Q: What are the target and the starting design?

A: The target is dihydrofolate reductase from Desulfobulbaceae, and the binder is a 65-residue minibinder. All structures and binding outcomes here are computed, not measured.

Target sequence: MEIILIAAMAANRVIGHNNTIPWDIPGEQTRFKEITMGHSLIMGRKTWESIGRPLPGRRNIVVTRNRDYRAPGAETVHSLDEALELCRSDRAARVFVIGGEQLYRLALPLAHTLILTVLDRSYPGDTSFPPFSEEEFQLKGSVEVAAVQPYTIQTWQRR

Starting design: SPEEDRLEYAVFKLFQEIIRLGRATGNKEAEAQNEALREELGANPGMPDREILRKYRAVRDLALQ

Modelled complex:
Amino acid sequence: MEIILIAAMAANRVIGHNNTIPWDIPGEQTRFKEITMGHSLIMGRKTWESIGRPLPGRRNIVVTRNRDYRAPGAETVHSLDEALELCRSDRAARVFVIGGEQLYRLALPLAHTLILTVLDRSYPGDTSFPPFSEEEFQLKGSVEVAAVQPYTIQTWQRR
Amino acid sequence: SPEEDRLEYAVFKLFQEIIRLGRATGNKEAEAQNEALREELGANPGMPDREILRKYRAVRDLALQ
């Protein structure tokens, strides 16, 4: 099973501020949907609450320590390992960790692939994508996108 | 389709606005309606994005009162 972290971040690695996203990247959401469609999404409670509804066509799995938490239209689990085991038991070929900060930190040591959309400017924020080593991950692809807000799409693979 | 993608993006952006307004206003009635809507969306996974937008716009409008 391939474990993939997918994120959009500022040049300073900020991924959010007060449970919202401070930038606007038209077309990035379409690319996210195309990459993830038909697969499992693993997310923290705050990320679940920030997306407004279950993402269609994908298995929505919410990781929370609150055993009484209800996520209508999603499955609730209580650890990353439980989420991964749920996906393995279903013979999933790929799983996507989609945030937030703590879940990325927990998943990074287990990840096979990182798919990162990196903006060319910094933003203030209270959550960030964890730093990672080029000794552990190799950059496999980098595509610059000229837009109102320029960004680069990076694919990293575990060595 | 391109229109479906635009509607999905609009749903996401509107919900981001609702989160920001909830922080700014603390409107408990809007919070309760947002929670009720999330229950409805979970029970009705086939709801069209246009209908989702209409319902979330009503929550936003309530939060602005």
């Amino acid at each position: 099973m391939e474990i993939i972290l997918i994120a959009a971040m500022a040049a300073n690695r900020v991924i959010g501020h007060n449970n919202t996203i401070p930038w606007d990247i038209p077309g990035e959401q379409t690319r996210f949907k195309e990459i993830t469609m038909g697969h499992s999404l693993i997310m923290g409670r705050k990320t679940w609450e920030s997306i407004g509804r279950p993402l269609p066509g994908r298995r929505n799995i919410v990781v929370t320590r609150n055993r009484d938490y209800r996520a209508p239209g999603a499955e609730t689990v209580h650890s990353l390992d439980e989420a991964l085991e749920l996906c393995r038991s279903d013979r999933a070929a790929r799983v996507f960790v989609i945030g937030g900060e703590q879940l990325y930190r927990l998943a990074l040591p287990l990840a096979h692939t990182l798919i990162l959309t990196v903006l060319d400017r910094s933003y203030p924020g209270d959550t960030s994508f964890p730093p990672f080593s080029e000794e552990e991950f190799q950059l496999k692809g980098s595509v610059e996108v000229a837009a109102v807000q320029p960004y680069t799409i990076q694919t990293w693979q575990r060595r | 389709s391109p229109e479906e993608d635009r509607l999905e993006y609009a749903v996401f952006k509107l919900f981001q606005e609702i989160i920001r307004l909830g922080r700014a206003t603390g409107n408990k009635e809007a919070e309760a309606q947002n929670e009720a809507l999330r229950e409805e969306l979970g029970a009705n996974p086939g709801m069209p994005d246009r209908e989702i937008l209409r319902k979330y716009r009503a929550v936003r409008d309530l939060a602005l009162q």

Q: How does the binder sit?

A: Its first helix runs along the target's loop from Asn18 to Ile25 and the neighbouring helices, with binder Phe12 against target Ile21 and Ile51. Its second and third helices meet the target around Gly52, Arg53 and Pro72.

Q: The first round changes isoleucine 52 to serine, in the third helix, where it grazes target Arg53. Does that strengthen the binder's hold?

A: No, predicted binding is far weaker, and no reliable bound arrangement emerges. So light a contact hardly explains that. Isoleucine may support the binder's own core, which small, polar serine would do poorly.

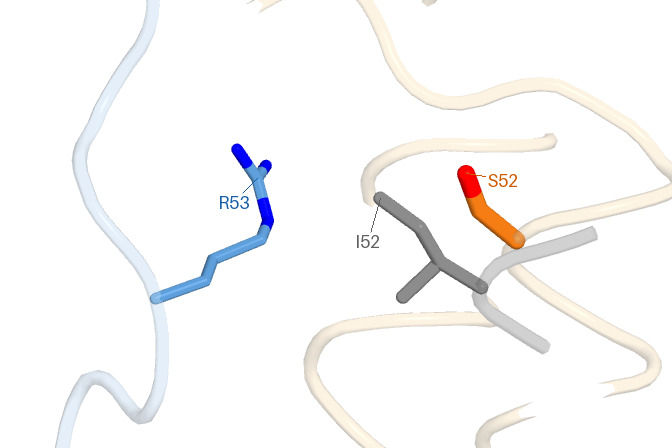
Isoleucine 52 to serine near target Arg53, with the old side chain gray, the new one orange and target residues blue. Only one of the repeated predictions is pictured each time, with dashes for its possible hydrogen bonds; only those that persist from model to model count as bonds in the text.

Q: Next come lysine 13 to arginine and phenylalanine 15 to histidine. The lysine brushes target Trp23 and Asp24, and the phenylalanine lies against target Glu49 through Gly52. How does binding shift, if at all?

A: It shifts upward in the prediction, and both changes enter the working design. Arg13 hydrogen-bonds to the target's Trp23 backbone and rests on Asp24, while His15 bonds to the Glu49 backbone. Both plausibly suit exposed backbone, though their contributions cannot be separated.

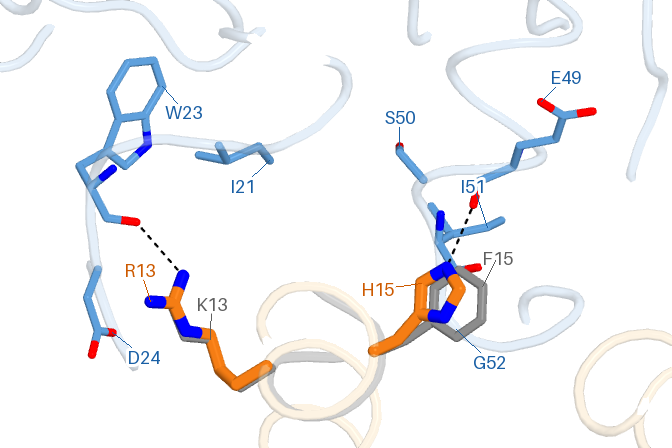
Lysine 13 to arginine and phenylalanine 15 to histidine, with target Trp23, Asp24 and Glu49 through Gly52.

Q: Are tyrosine 9 to serine and alanine 43 to isoleucine an improvement? The tyrosine hydrogen-bonds to target Asp24 and the Ile25 backbone and lies on Pro26 and Gln29. The alanine skims target Pro72.

A: No, they are a large predicted step backward, with no dependable placement on the target. Serine probably cannot span what the ring covers, but the isoleucine may contribute too.

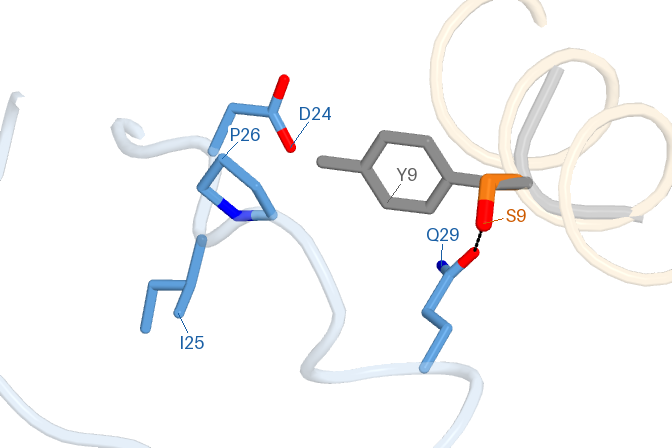
Tyrosine 9 to serine, with target Asp24, Ile25, Pro26 and Gln29.

Q: Binder Arg23 bonds to the backbone of target Asn18, and binder Glu39 now rests on target Pro72. Do arginine 23 to glutamine and glutamate 39 to aspartate strengthen binding?

A: Yes, predicted binding strengthens, and both are kept. The shorter side chains make the same contacts, so those don't explain the gain.

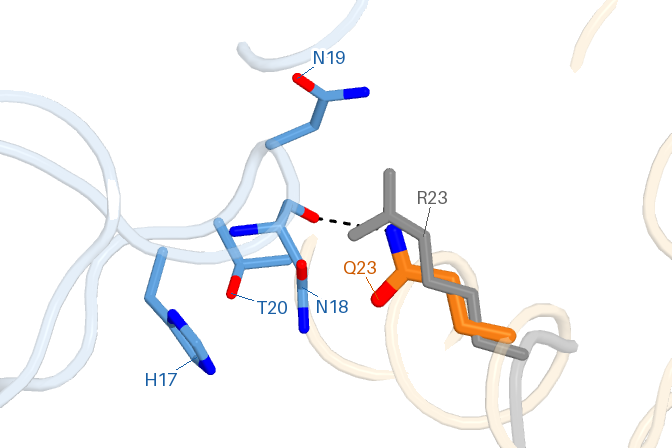
Arginine 23 to glutamine, with target His17 through Thr20.

Q: How does binding shift with glycine 22 to isoleucine, a first-helix position without lasting target contact?

A: The prediction moves upward, and the change stays. Ile22 makes no lasting contact either, but binder Arg20 gains a hydrogen bond to target Thr20, binder Ile19 settles on Ser50, and binder His15 switches its backbone bond from Glu49 to Ser50. A few other contacts fade. Replacing flexible glycine may steady the helix.

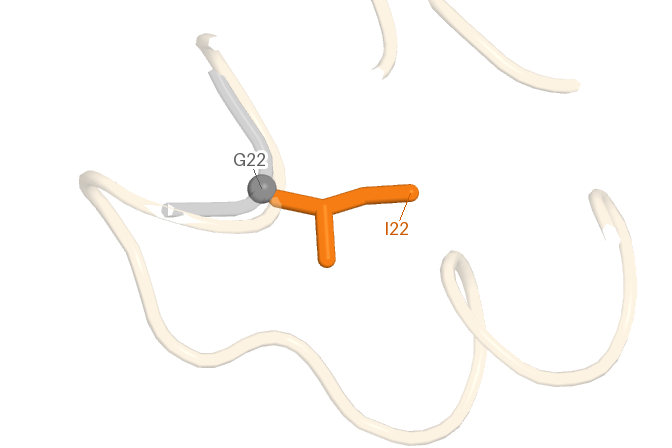
Glycine 22 to isoleucine, with no target residue near enough to draw.

Q: Do phenylalanine 12 to tyrosine and arginine 38 to glutamate improve on that? The ring sits on target Ile21 and Ile51, and the arginine on target Glu49.

A: No, the predicted setback is large, and the binder finds no convincing position. A hydroxyl among hydrophobic side chains could be costly, as could a negative charge beside Glu49.

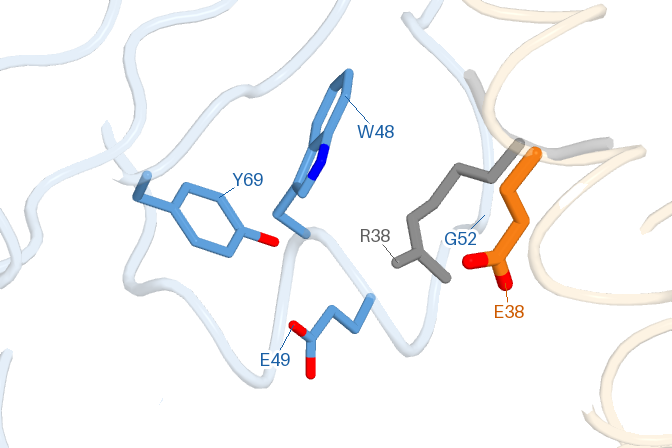
Arginine 38 to glutamate, with target Trp48, Glu49, Gly52 and Tyr69.

Q: Do arginine 13 to lysine and aspartate 39 to glutamate tighten the hold? These restore the starting residues where the binder meets target Trp23, Asp24 and Pro72.

A: No, modelled binding weakens. Lys13 loses the Trp23 backbone bond, and both side chains only graze the target. Arginine's broader hydrogen-bonding group may matter, though neither change is isolated.

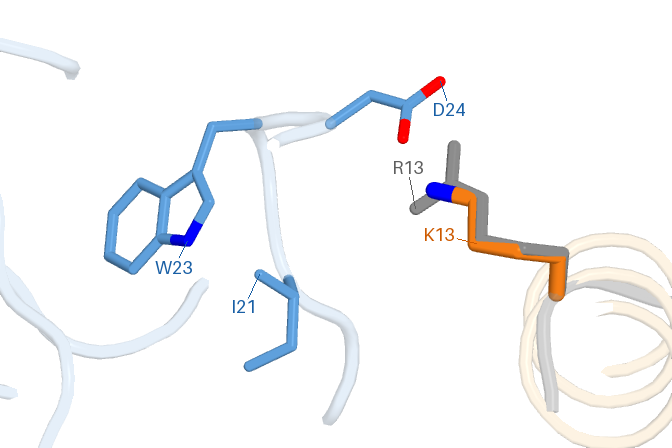
Arginine 13 to lysine, with target Ile21, Trp23 and Asp24.

Q: How does binding respond to leucine 41 to isoleucine, which sits in the second helix against target Arg53?

A: It is predicted to rise, so Ile41 joins the working design. The contact is still with Arg53. Branching nearer the backbone may fit better, but the contacts don't show why.

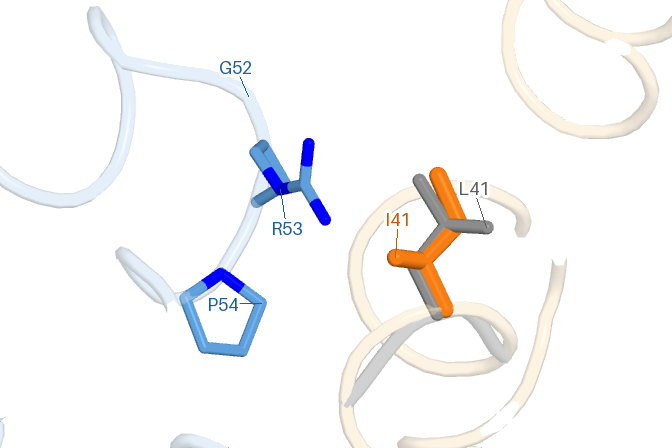
Leucine 41 to isoleucine, with target Gly52, Arg53 and Pro54.

Q: Is isoleucine 52 to leucine, at that light contact with target Arg53, an improvement?

A: No, it is a predicted step backward. Leucine still grazes Arg53, and binder Gln16 gains a bond to target Ser50, but binder Tyr56 stops resting on target Gly52. Together with the serine result, this suggests that both shape and hydrophobicity matter here.

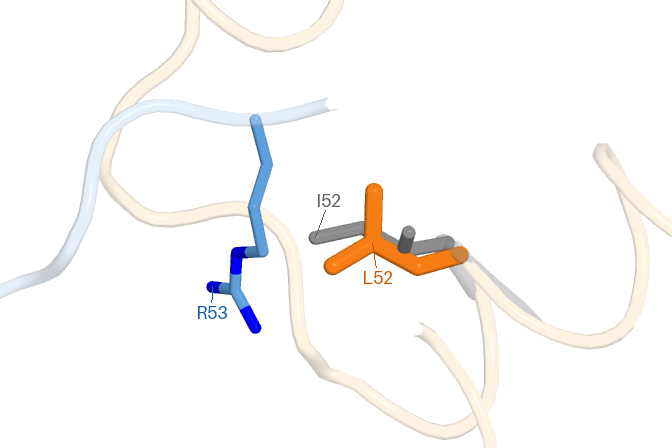
Isoleucine 52 to leucine beside target Arg53.

Q: Binder Asp5 forms a salt bridge with target Lys33, and binder Gln16 bonds to the backbone of target Ile21 and Ser50. Do aspartate 5 to glutamate and glutamine 16 to proline strengthen binding?

A: No, computed binding is much weaker. Glu5 trades the salt bridge for a hydrogen bond to target Thr30. Pro16 touches target Thr20 and Ser50 but makes neither backbone bond, and it may also distort the helix.

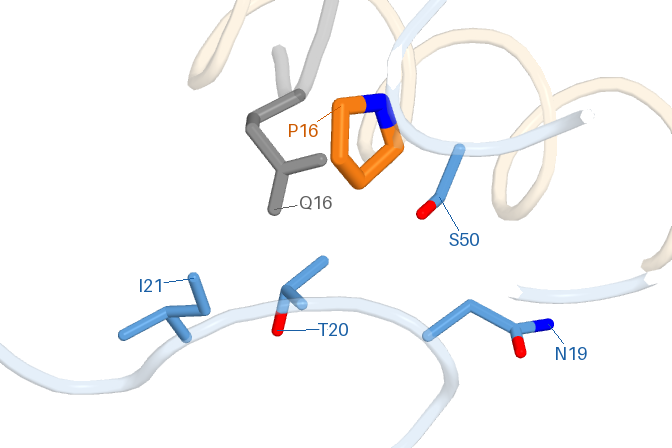
Glutamine 16 to proline, with target Asn19, Thr20, Ile21 and Ser50.

Q: What shift comes with glutamine 16 to threonine and tyrosine 56 to serine? Besides the glutamine's backbone bonds, this involves the tyrosine's bond to the backbone of target Gly52.

A: The prediction drops sharply. Thr16 merely rests on target Thr20, and Ser56 has no lasting contact. Both are probably too short to reach the target's backbone.

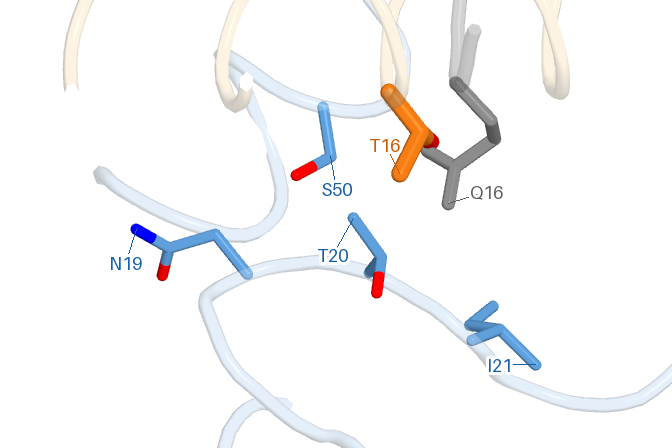
Glutamine 16 to threonine, with target Asn19, Thr20, Ile21 and Ser50.

Q: Are glycine 42 to aspartate and alanine 43 to proline an improvement? Both residues skim target Pro72, and the glycine also skims Pro54 and Gly73.

A: No, they are a large step backward in the prediction. Asp42 presses on Pro72 and Gly73, Pro43 loses contact, and binder Tyr56 no longer rests on target Gly52. The pair may crowd the interface or bend the end of the second helix.

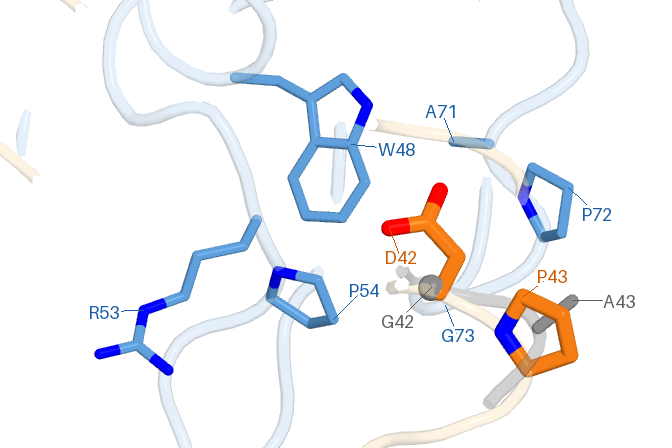
Glycine 42 to aspartate and alanine 43 to proline, with target Arg53, Pro54, Pro72 and Gly73.

Q: Does pairing aspartate 5 to glutamate with alanine 43 to isoleucine strengthen the hold, given the old contacts with target Lys33 and Pro72?

A: No, expected binding weakens. Ile43 lies against Pro72, while Glu5 again loses the salt bridge and now sits near target Glu34. Like charges may repel, though the isoleucine could share the blame.

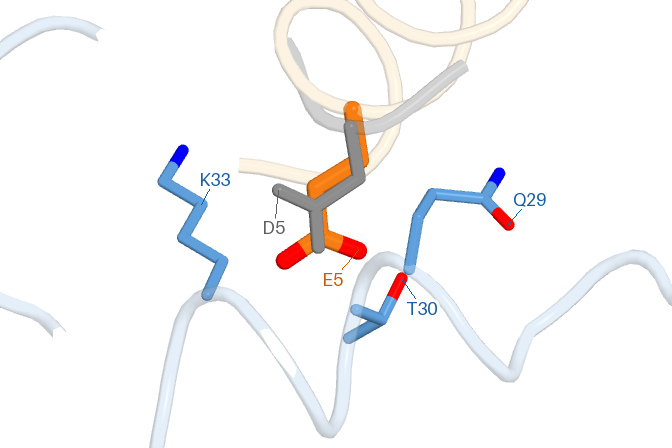
Aspartate 5 to glutamate, with target Gln29, Thr30 and Lys33.

Q: How does binding shift with tyrosine 9 to histidine and histidine 15 to glutamine? The tyrosine covers target Asp24 through Pro26 and Gln29, and the histidine bonds to the target's Ser50 backbone.

A: The prediction hardly shifts, so neither is kept. His9 hydrogen-bonds to Asp24 and Gln29, Gln15 touches Ser50 and Gly52 without the backbone bond, and binder Arg38 gains a salt bridge with target Glu49. Gains may offset losses.

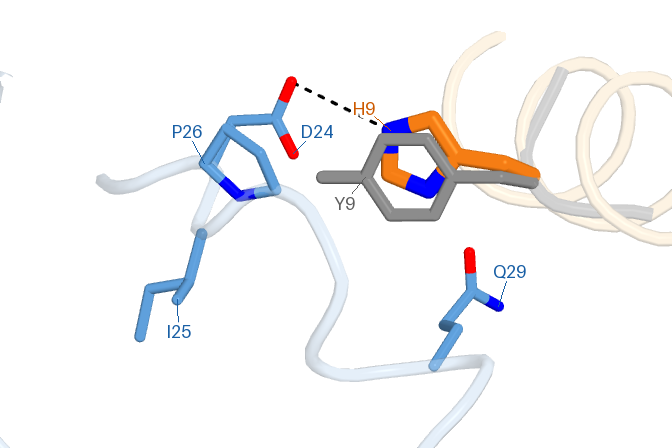
Tyrosine 9 to histidine, with target Asp24, Ile25, Pro26 and Gln29.

Q: Is glutamate 31 to alanine, in the second helix and without lasting target contact, an improvement?

A: No, it is predicted to be on par, and Glu31 stays. Alanine also stays clear of the target, which probably explains the indifference.

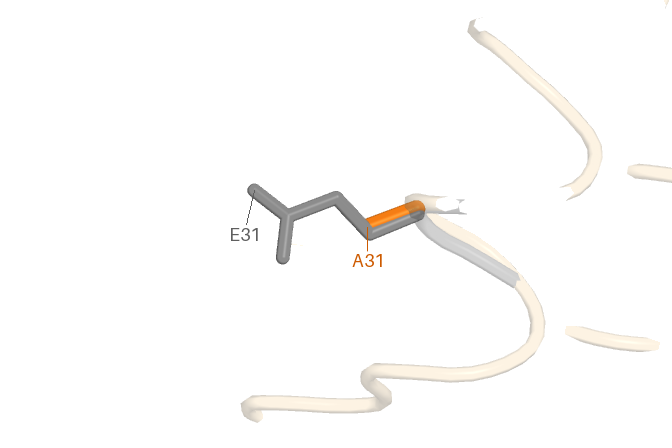
Glutamate 31 to alanine, with no target residue within drawing range.

Q: Does glutamate 8 to glutamine, at a salt bridge with target Lys33, strengthen binding?

A: No, modelled binding stays roughly level, and Glu8 remains. Gln8 hydrogen-bonds to Lys33, which seems to suffice.

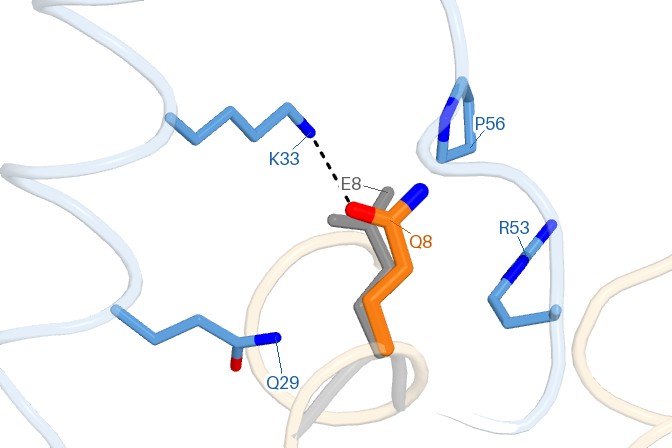
Glutamate 8 to glutamine, with target Gln29, Lys33, Arg53 and Pro56.

Q: How does binding shift with glutamine 23 to asparagine, where the binder rests on target Asn18 and bonds to its backbone?

A: It barely moves in the prediction, so Gln23 stays. Asparagine keeps the backbone bond, perhaps the main requirement here. Binder Arg13 gains a salt bridge with target Asp24, while binder Tyr9 and Arg20 lose some contacts.

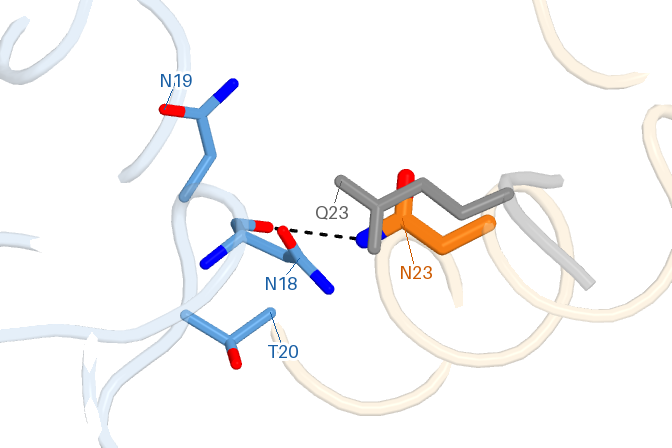
Glutamine 23 to asparagine, with target Asn18, Asn19 and Thr20.

Q: Which design is best overall?

A: The working design from round eight, carrying Arg13, His15, Ile22, Gln23, Asp39 and Ile41. It is predicted to bind far better than the start, with a confidently modelled interface.

Final design: SPEEDRLEYAVFRLHQEIIRLIQATGNKEAEAQNEALRDEIGANPGMPDREILRKYRAVRDLALQ

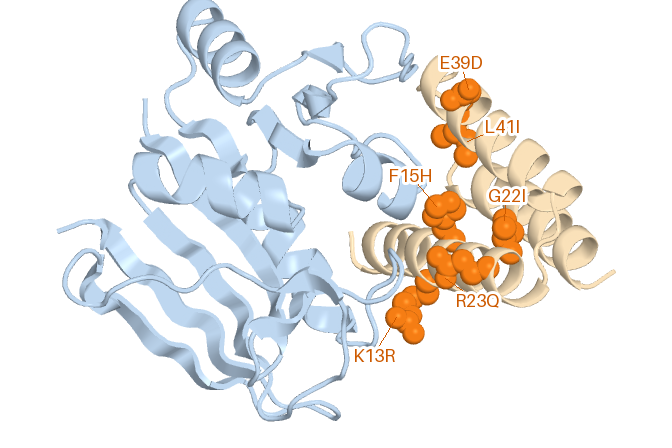
The final complex, with the target pale blue, the binder pale orange and the changed side chains as orange spheres.

Q: What does this target want from a binder?

A: The predictions favor a hydrophobic ring, Phe12, against target Ile21 and Ile51, surrounded by side chains that reach exposed target backbone. Binder Arg13 reaches Trp23, Gln16 reaches Ile21 and Ser50, His15 reaches Ser50, Tyr56 reaches Gly52, and an amide at binder position 23 reaches Asn18. A polar ring at binder position 9 suits target Asp24. Binder Asp5 and Asp49 meet target Lys33 and Arg53, while binder position 8 tolerates a neutral amide.

Single changes support isoleucine at binder positions 22, 41 and 52. The predictions disfavor serine or leucine at 52 and, on the less certain evidence of paired changes, short side chains at 9, 16 and 56, proline at 16 or 43, a hydroxyl on the ring at 12, and acidic replacements at 5, 38 or 42.